The target was a MarR family transcriptional regulator from Leptospira.

Target sequence: MISMKEKLSKQSIDAWAAGLKFYTLASSKIESDLTKMKAISLTWYDVLYSVYTKPKKRSRMSDIAQEIILSKSALTRSVDKLVAEGFLKRERSEEDAREFIIEITPSGIQALRDSWPIYEEGIREVCASKLTPKETSELLRIFRKLNQT

Starting minibinder: SSKNLSKEERAKLAAEALKEGDTDYAFELMQEFQKKGPSDKEVLKLFRAVFRILKAERHNLGVFLLIRVMGRVGAKYGIDVEPLKIEFVNKLP

Co-folded model of the target and the binder:
Amino acid sequence: MISMKEKLSKQSIDAWAAGLKFYTLASSKIESDLTKMKAISLTWYDVLYSVYTKPKKRSRMSDIAQEIILSKSALTRSVDKLVAEGFLKRERSEEDAREFIIEITPSGIQALRDSWPIYEEGIREVCASKLTPKETSELLRIFRKLNQT
Amino acid sequence: SSKNLSKEERAKLAAEALKEGDTDYAFELMQEFQKKGPSDKEVLKLFRAVFRILKAERHNLGVFLLIRVMGRVGAKYGIDVEPLKIEFVNKLP
């Protein structure tokens, strides 16, 4: 059968572009808020949170790399800085000496706690306050559908 | 040395950092430039130089991350980056 694949509709293209513009400007605003209040950056937040949500608050470096949009070298540099700040600990895996195990410290957990109220207010300002409960529910359903592999 | 980098060299390094997702290093590169006391105008020119590199390479994720870093720089140094952020967003595909 010869493919009859159609061009994307204007509505589909417009929805994609609107989403891209929204997340670009929203994340920049939230980054600004975190900086003004001397909280941690979004990148540090993402790394710390990735570890925080794991069993025993420990994660393999490879698992963090799969969750965070960073190159391997950029992630290593971020982890190095977070270890230096005392927010993370790093040790070699007993199962694979080429692998590092990353653990979030009490100071790292506190950094998440200190930053979350600022991050949360940012989300409210750029997103949640502009939507009805029904629109929020539909947005969640749509993004869950889009995030399926 | 990063201390003696030209504006163009600094823009190239920042663009490379952003393509790797390293917003903290890109922020450091821009922070070093700002600490030397350039006018707001010169900081905005640096953002434009980085944008041109990333756009020429069609690196949309890099542009997204640049705009995040601009938020950090603007907040830390009291620079009005909002008109430029809008300009860059409007030039995305």
């Amino acid at each position: 059968m010869i493919s009859m694949k159609e061009k994307l509709s204007k509505q589909s293209i417009d929805a994609w572009a609107a989403g891209l513009k929204f997340y670009t400007l929203a994340s920049s605003k939230i980054e600004s808020d975190l900086t003004k209040m001397k909280a941690i950056s979004l990148t540090w937040y993402d790394v710390l949170y990735s570890v925080y949500t794991k069993p025993k608050k420990r994660s393999r470096m490879s698992d963090i790399a799969q969750e965070i949009i960073l190159s391997k070298s950029a992630l290593t540099r971020s982890v190095d800085k977070l270890v230096a700040e005392g927010f993370l600990k790093r040790e070699r895996s007993e199962e694979d000496a080429r692998e590092f195990i990353i653990e979030i410290t009490p100071s790292g957990i506190q950094a998440l706690r200190d930053s979350w109220p600022i991050y949360e207010e940012g989300i409210r300002e750029v997103c949640a306050s502009k939507l009805t409960p029904k629109e929020t529910s539909e947005l969640l359903r749509i993004f869950r559908k889009l995030n399926q592999t | 040395s990063s201390k003696n980098l030209s504006k163009e060299e600094r823009a190239k390094l920042a663009a490379e950092a952003l393509k790797e997702g390293d917003t903290d290093y890109a922020f450091e590169l821009m922070q070093e430039f700002q600490k030397k006391g350039p006018s707001d105008k010169e900081v905005l020119k640096l953002f434009r130089a980085v944008f041109r590199i990333l756009k020429a390479e069609r690196h949309n994720l890099g542009v997204f991350l640049l705009i995040r870093v601009m938020g950090r720089v603007g907040a830390k140094y009291g620079i009005d980056v909002e008109p430029l952020k809008i300009e860059f967003v409007n030039k995305l595909p």

Every structure and outcome here was computed, and none was measured in an experiment.

## Variant 1: R72T

We began in the binder's fourth helix, where Arg72 rested against target Glu31. Basically, R72T pushed predicted binding downward. Threonine touched target Thr35 instead, suggesting that a long, positive side chain better suited the acidic Glu31.

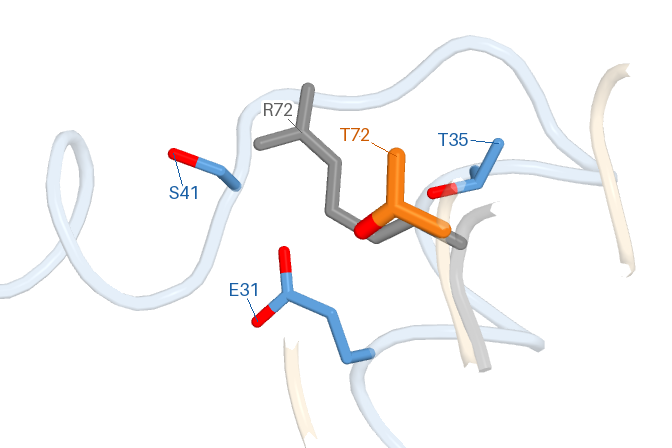
R72T, with the old side chain gray, the new one orange, and target Glu31, Thr35 and Ser41 blue. Throughout, dashed lines are the polar contacts of just the one model drawn; the description keeps to bonds found in a majority of the models.

## Variant 2: D22F, E28N, L92K

Binder Asp22 and Glu28 formed salt bridges with target Arg77 and Lys81, respectively, while binder Leu92 met target Leu20. Together, D22F, E28N and L92K were expected to come out far behind the incumbent, still our starting design. No reliable bound arrangement emerged. Losing the charge pairs may have mattered, but no change was isolated.

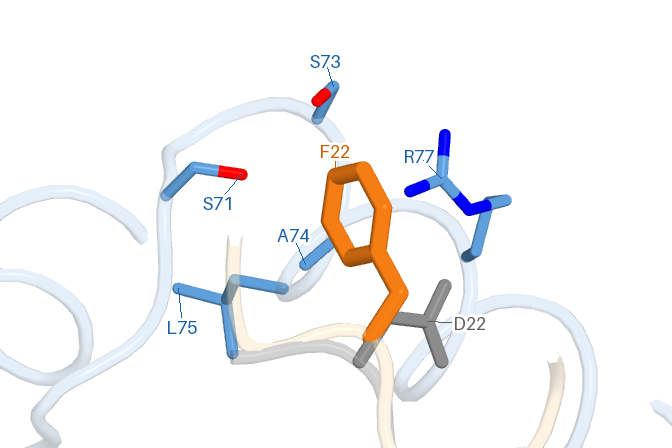
D22F, overlaid on the earlier pose, near target Ala74 and Arg77.

## Variant 3: E9K

Glu9, in the binder's first helix, had no lasting contact with the target. The computed binding call for E9K was essentially no change. Lysine found no partner either, probably explaining why reversing the charge mattered little. The incumbent stayed.

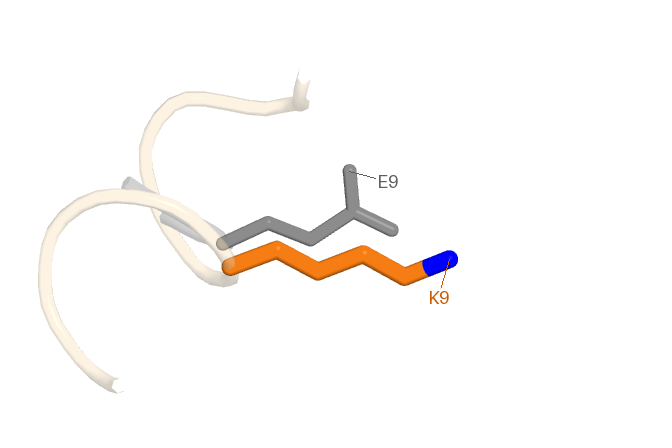
E9K, with no target residue close enough to draw.

## Variant 4: I67R

Ile67, in the binder's fourth helix, leaned on target Thr24 and made a backbone hydrogen bond to target Ser28. I67R pushed modelled binding downward. Arginine only grazed those residues, and neighbouring packing loosened, so this spot seemed ill suited to a long, charged side chain.

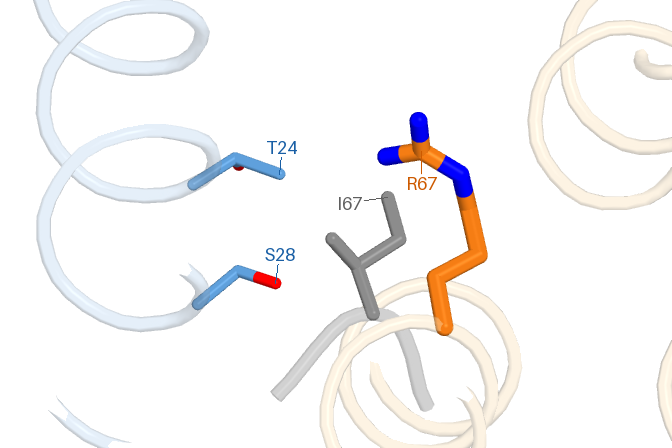
I67R beside target Thr24 and Ser28.

## Variant 5: D24W

Asp24, in the binder's second helix, hydrogen-bonded to target Ser41 and Trp44. If tested, D24W was expected to finish far behind the incumbent. The binder could no longer be placed with confidence; presumably the bulky ring did not fit this polar site.

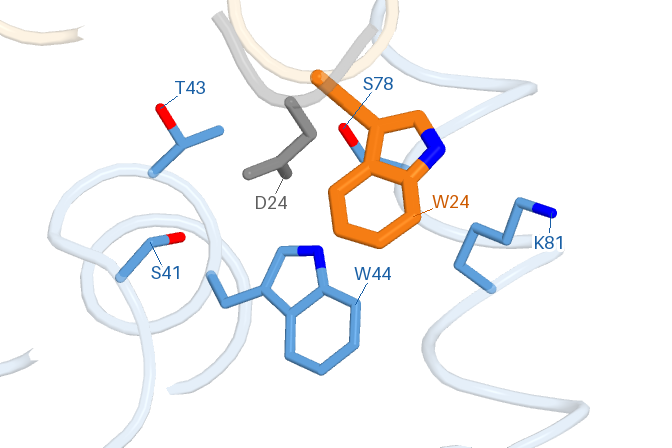
D24W near target Ser41, Thr43 and Trp44.

## Variant 6: V89E

Val89, in the binder's fifth helix, sat against target Lys21, Thr24 and Leu25. The predicted binding call for V89E was a loss. Of those partners, glutamate kept only Lys21, perhaps because its charge was unwelcome beside the hydrophobic leucine.

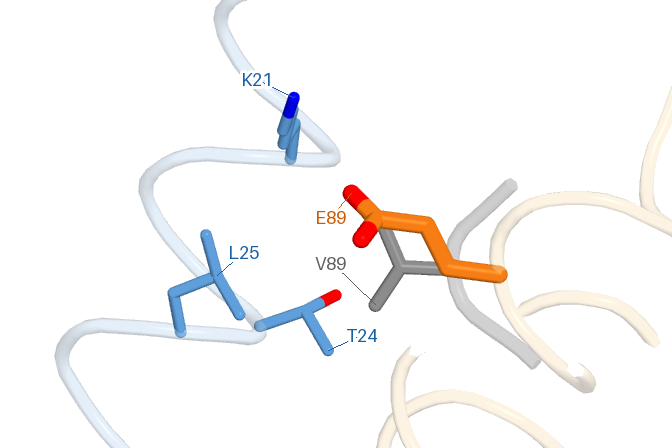
V89E facing target Lys21, Thr24 and Leu25.

## Variant 7: R68M

Back in the binder's fourth helix, Arg68 lay against target Ser27 and Leu42. Basically, R68M lowered predicted binding. Methionine kept both contacts and also touched target Glu31, so packing did not explain the result. The missing positive charge may have mattered.

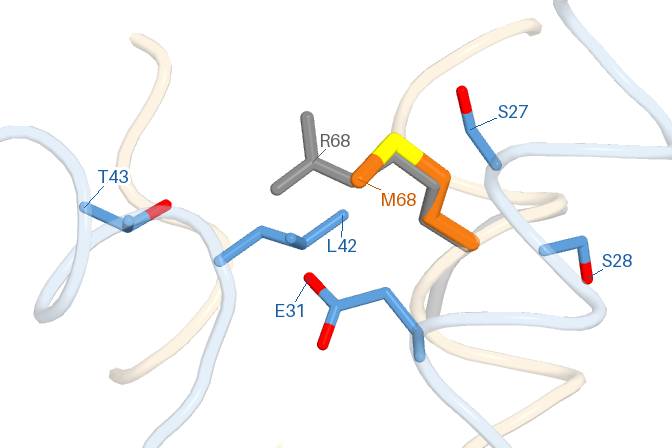
R68M among target Ser27, Glu31 and Leu42.

## Variant 8: E20L

Glu20, in the binder's first helix, made backbone hydrogen bonds with target Ser71, a hydrogen bond to target Ser73 and a salt bridge with target Arg77. E20L was expected to trail the incumbent. Leucine preserved the backbone bonds but lost the links to Ser73 and Arg77, which likely depended on the carboxylate.

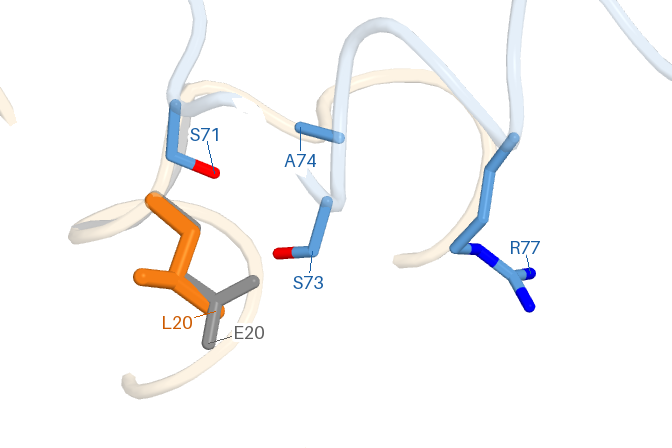
E20L near target Ser71, Ser73 and Arg77.

## Variant 9: D24E

This change lengthened binder Asp24, the hydrogen-bonding partner of target Ser41 and Trp44. The computed binding call for D24E was a gain, making it the incumbent. Glutamate kept the bond to Ser41 and now packed against Trp44. Its extra methylene plausibly added surface contact while preserving the acidic group.

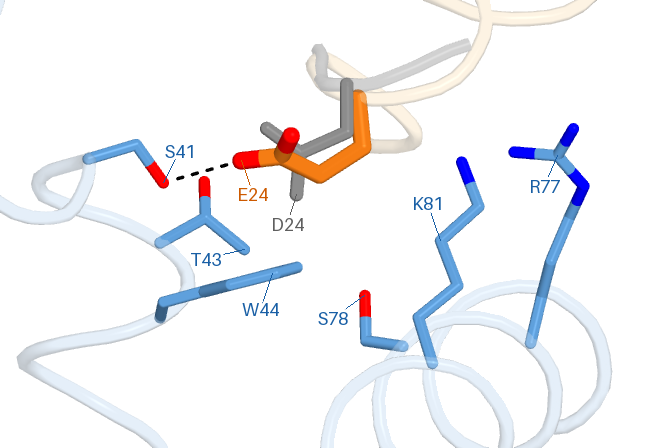
D24E near target Ser41, Thr43 and Trp44.

## Variant 10: F64W

Phe64, in the binder's fourth helix, touched target Tyr23, Thr24 and Ser27. F64W pushed predicted binding below that of the new incumbent. Tryptophan reached target Ile69 and hydrogen-bonded to Ser27, but left Tyr23. The larger ring may have kept the helices from settling together.

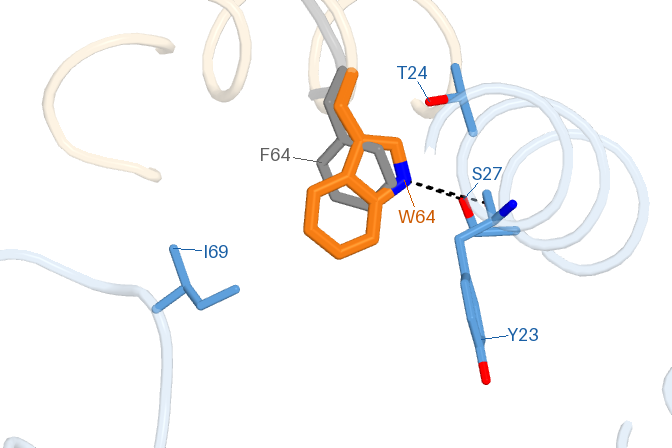
F64W among target Tyr23, Thr24, Ser27 and Ile69.

## Variant 11: F64R, A75L, L92M

Here binder Phe64 changed alongside Ala75, which nestled against target Ser32, Thr35 and Lys36, and Leu92, the loop residue on target Leu20. If tested, F64R, A75L and L92M together were expected to land far behind the incumbent. The modelled complex was too uncertain to interpret. Crowding at position 75 was one possibility, inseparable from the other changes.

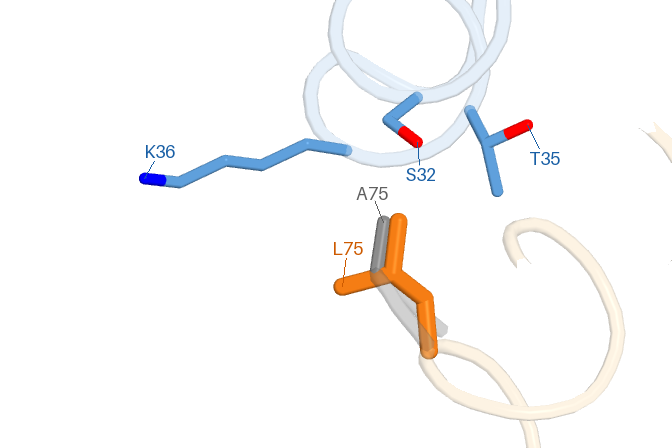
A75L facing target Ser32, Thr35 and Lys36.

## Variant 12: R68H

In this incumbent, binder Arg68 supplemented its packing with a salt bridge to target Glu31 and a hydrogen bond to target Thr43. The predicted binding call for R68H was a large loss. No trustworthy placement remained. Shorter and mostly neutral, histidine probably lacked the reach and charge to stand in for arginine.

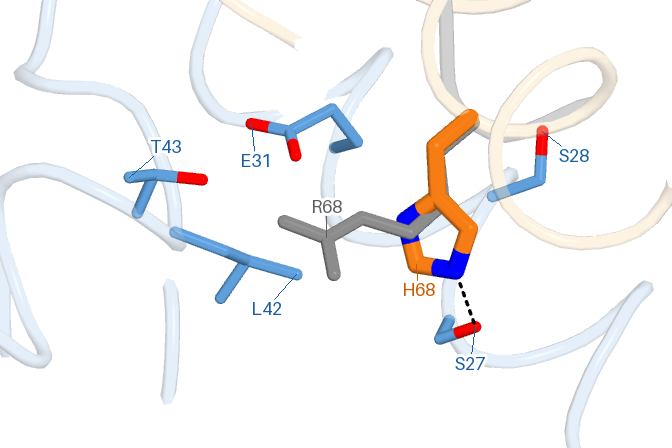
R68H near target Glu31, Leu42 and Thr43.

## Variant 13: K36T, F64A, V89A

The binder's Lys36, in its second helix, had no regular target partner, while its Phe64 and Val89 covered the target helix around Thr24. Basically, K36T, F64A and V89A pushed predicted binding upward, and all were carried forward.

Each alanine touched less: Ala64 kept target Thr24, and Ala89 kept target Leu25. However, binder Glu24, Leu92 and Pro93 gained contacts with target Thr43, Thr24 and Leu20, respectively. Smaller side chains may have let the binder sit closer, though no single change could take the credit.

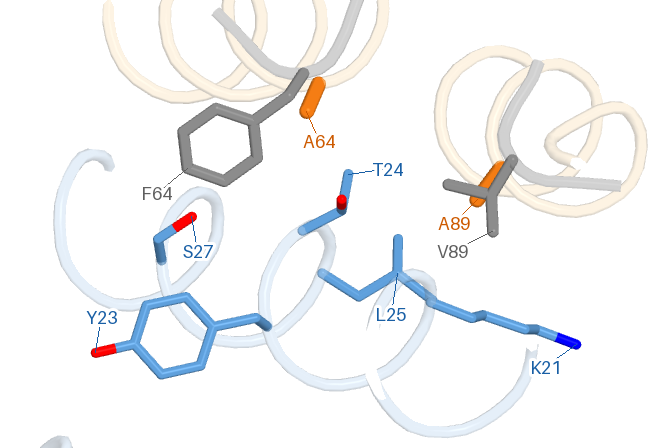
V89A and F64A along target Lys21, Tyr23, Thr24, Leu25 and Ser27.

## Variant 14: G21Q, Y25L, P93Q

The binder's loop residue Gly21 brushed target Ile69 and Leu70, its Tyr25 grazed target Arg77, and its terminal Pro93 rested on target Leu20. G21Q, Y25L and P93Q were expected to come out about level with the incumbent, which stayed.

Gln21 and Leu25 on the binder packed more fully, and Gln21 hydrogen-bonded to the backbone of target Ser71. Meanwhile, binder Gln93 only skimmed its partner, and binder Glu20 lost its backbone-to-backbone bond with Ser71. Gains and losses may have cancelled.

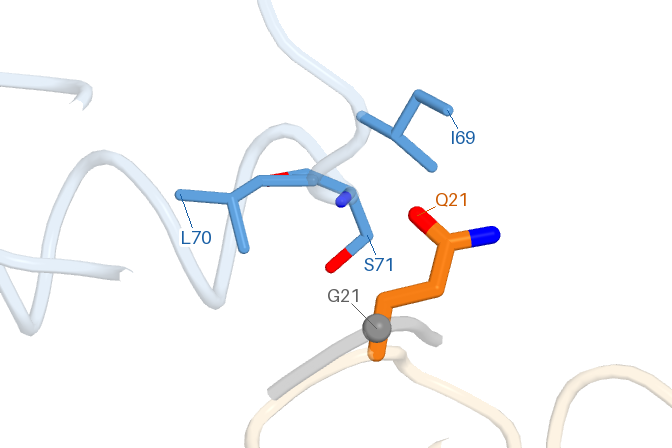
G21Q beside target Ile69, Leu70 and Ser71.

## Variant 15: I67V

Binder Ile67 still touched target Thr24, with a backbone hydrogen bond to target Ser28. The computed binding call for I67V was a gain, and it became the incumbent. Valine preserved both interactions, while binder Asn60 now met target Leu20. Trimming a carbon while staying hydrophobic perhaps allowed a snugger fit.

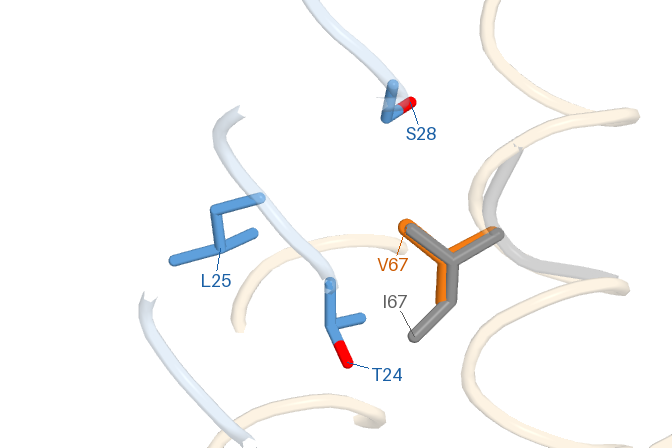
I67V beside target Thr24, Leu25 and Ser28.

## Variant 16: D22Y, E24D, A75D

Binder Asp22 engaged target Ala74 and Arg77; binder Glu24 met target Ser41, Thr43 and Trp44; and binder Ala75 touched target Ser32, Thr35 and Lys36. Together, D22Y, E24D and A75D pushed predicted binding sharply downward. No dependable complex emerged. Aspartate at position 24 had been tolerated earlier, casting suspicion on the lost charge at 22 or the added charge at 75, without separating them.

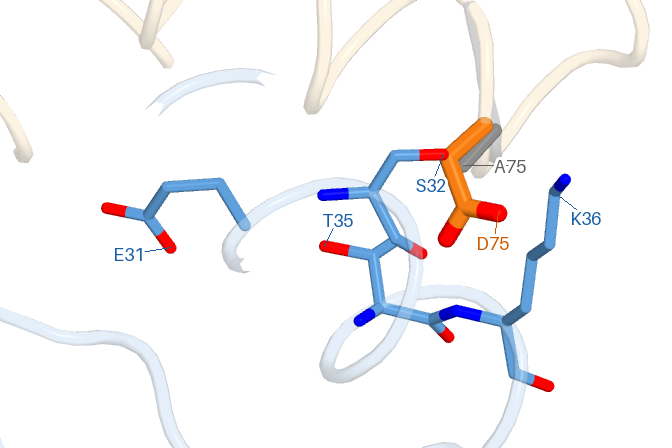
A75D, overlaid on the earlier pose, near target Ser32, Thr35 and Lys36.

## What the predictions favored

The best design carried D24E, K36T, F64A, I67V and V89A, and ranked far above the start in predicted binding.

Final sequence: SSKNLSKEERAKLAAEALKEGDTEYAFELMQEFQKTGPSDKEVLKLFRAVFRILKAERHNLGVALLVRVMGRVGAKYGIDVEPLKIEFANKLP

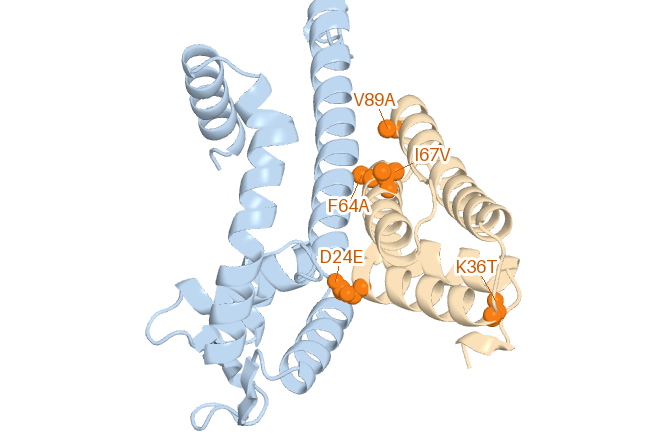
The final complex, with the target pale blue, the binder pale orange, and side chains differing from the start as orange spheres.

So what did this target want? The predictions favored an acidic stretch on the binder: Glu20 at target Ser71 and Ser73, Asp22 and Glu28 opposite target Arg77 and Lys81, and glutamate over aspartate at position 24, against target Ser41 and Trp44. They also favored arginines at binder positions 68 and 72, beside target Glu31.

Along the target helix from Leu20 to Lys36, the preferred binder face was compact and nonpolar: valine at 67 and alanines at 64, 75 and 89, flanked by Leu92. Support for those alanines, Leu92, Asp22 and Glu28 was less direct, coming from contacts and combined changes.

Finally, the predictions argued against tryptophan at binder positions 24 or 64, the charged replacements tried at 67 and 89, and giving up the charges that faced complementary partners on the target.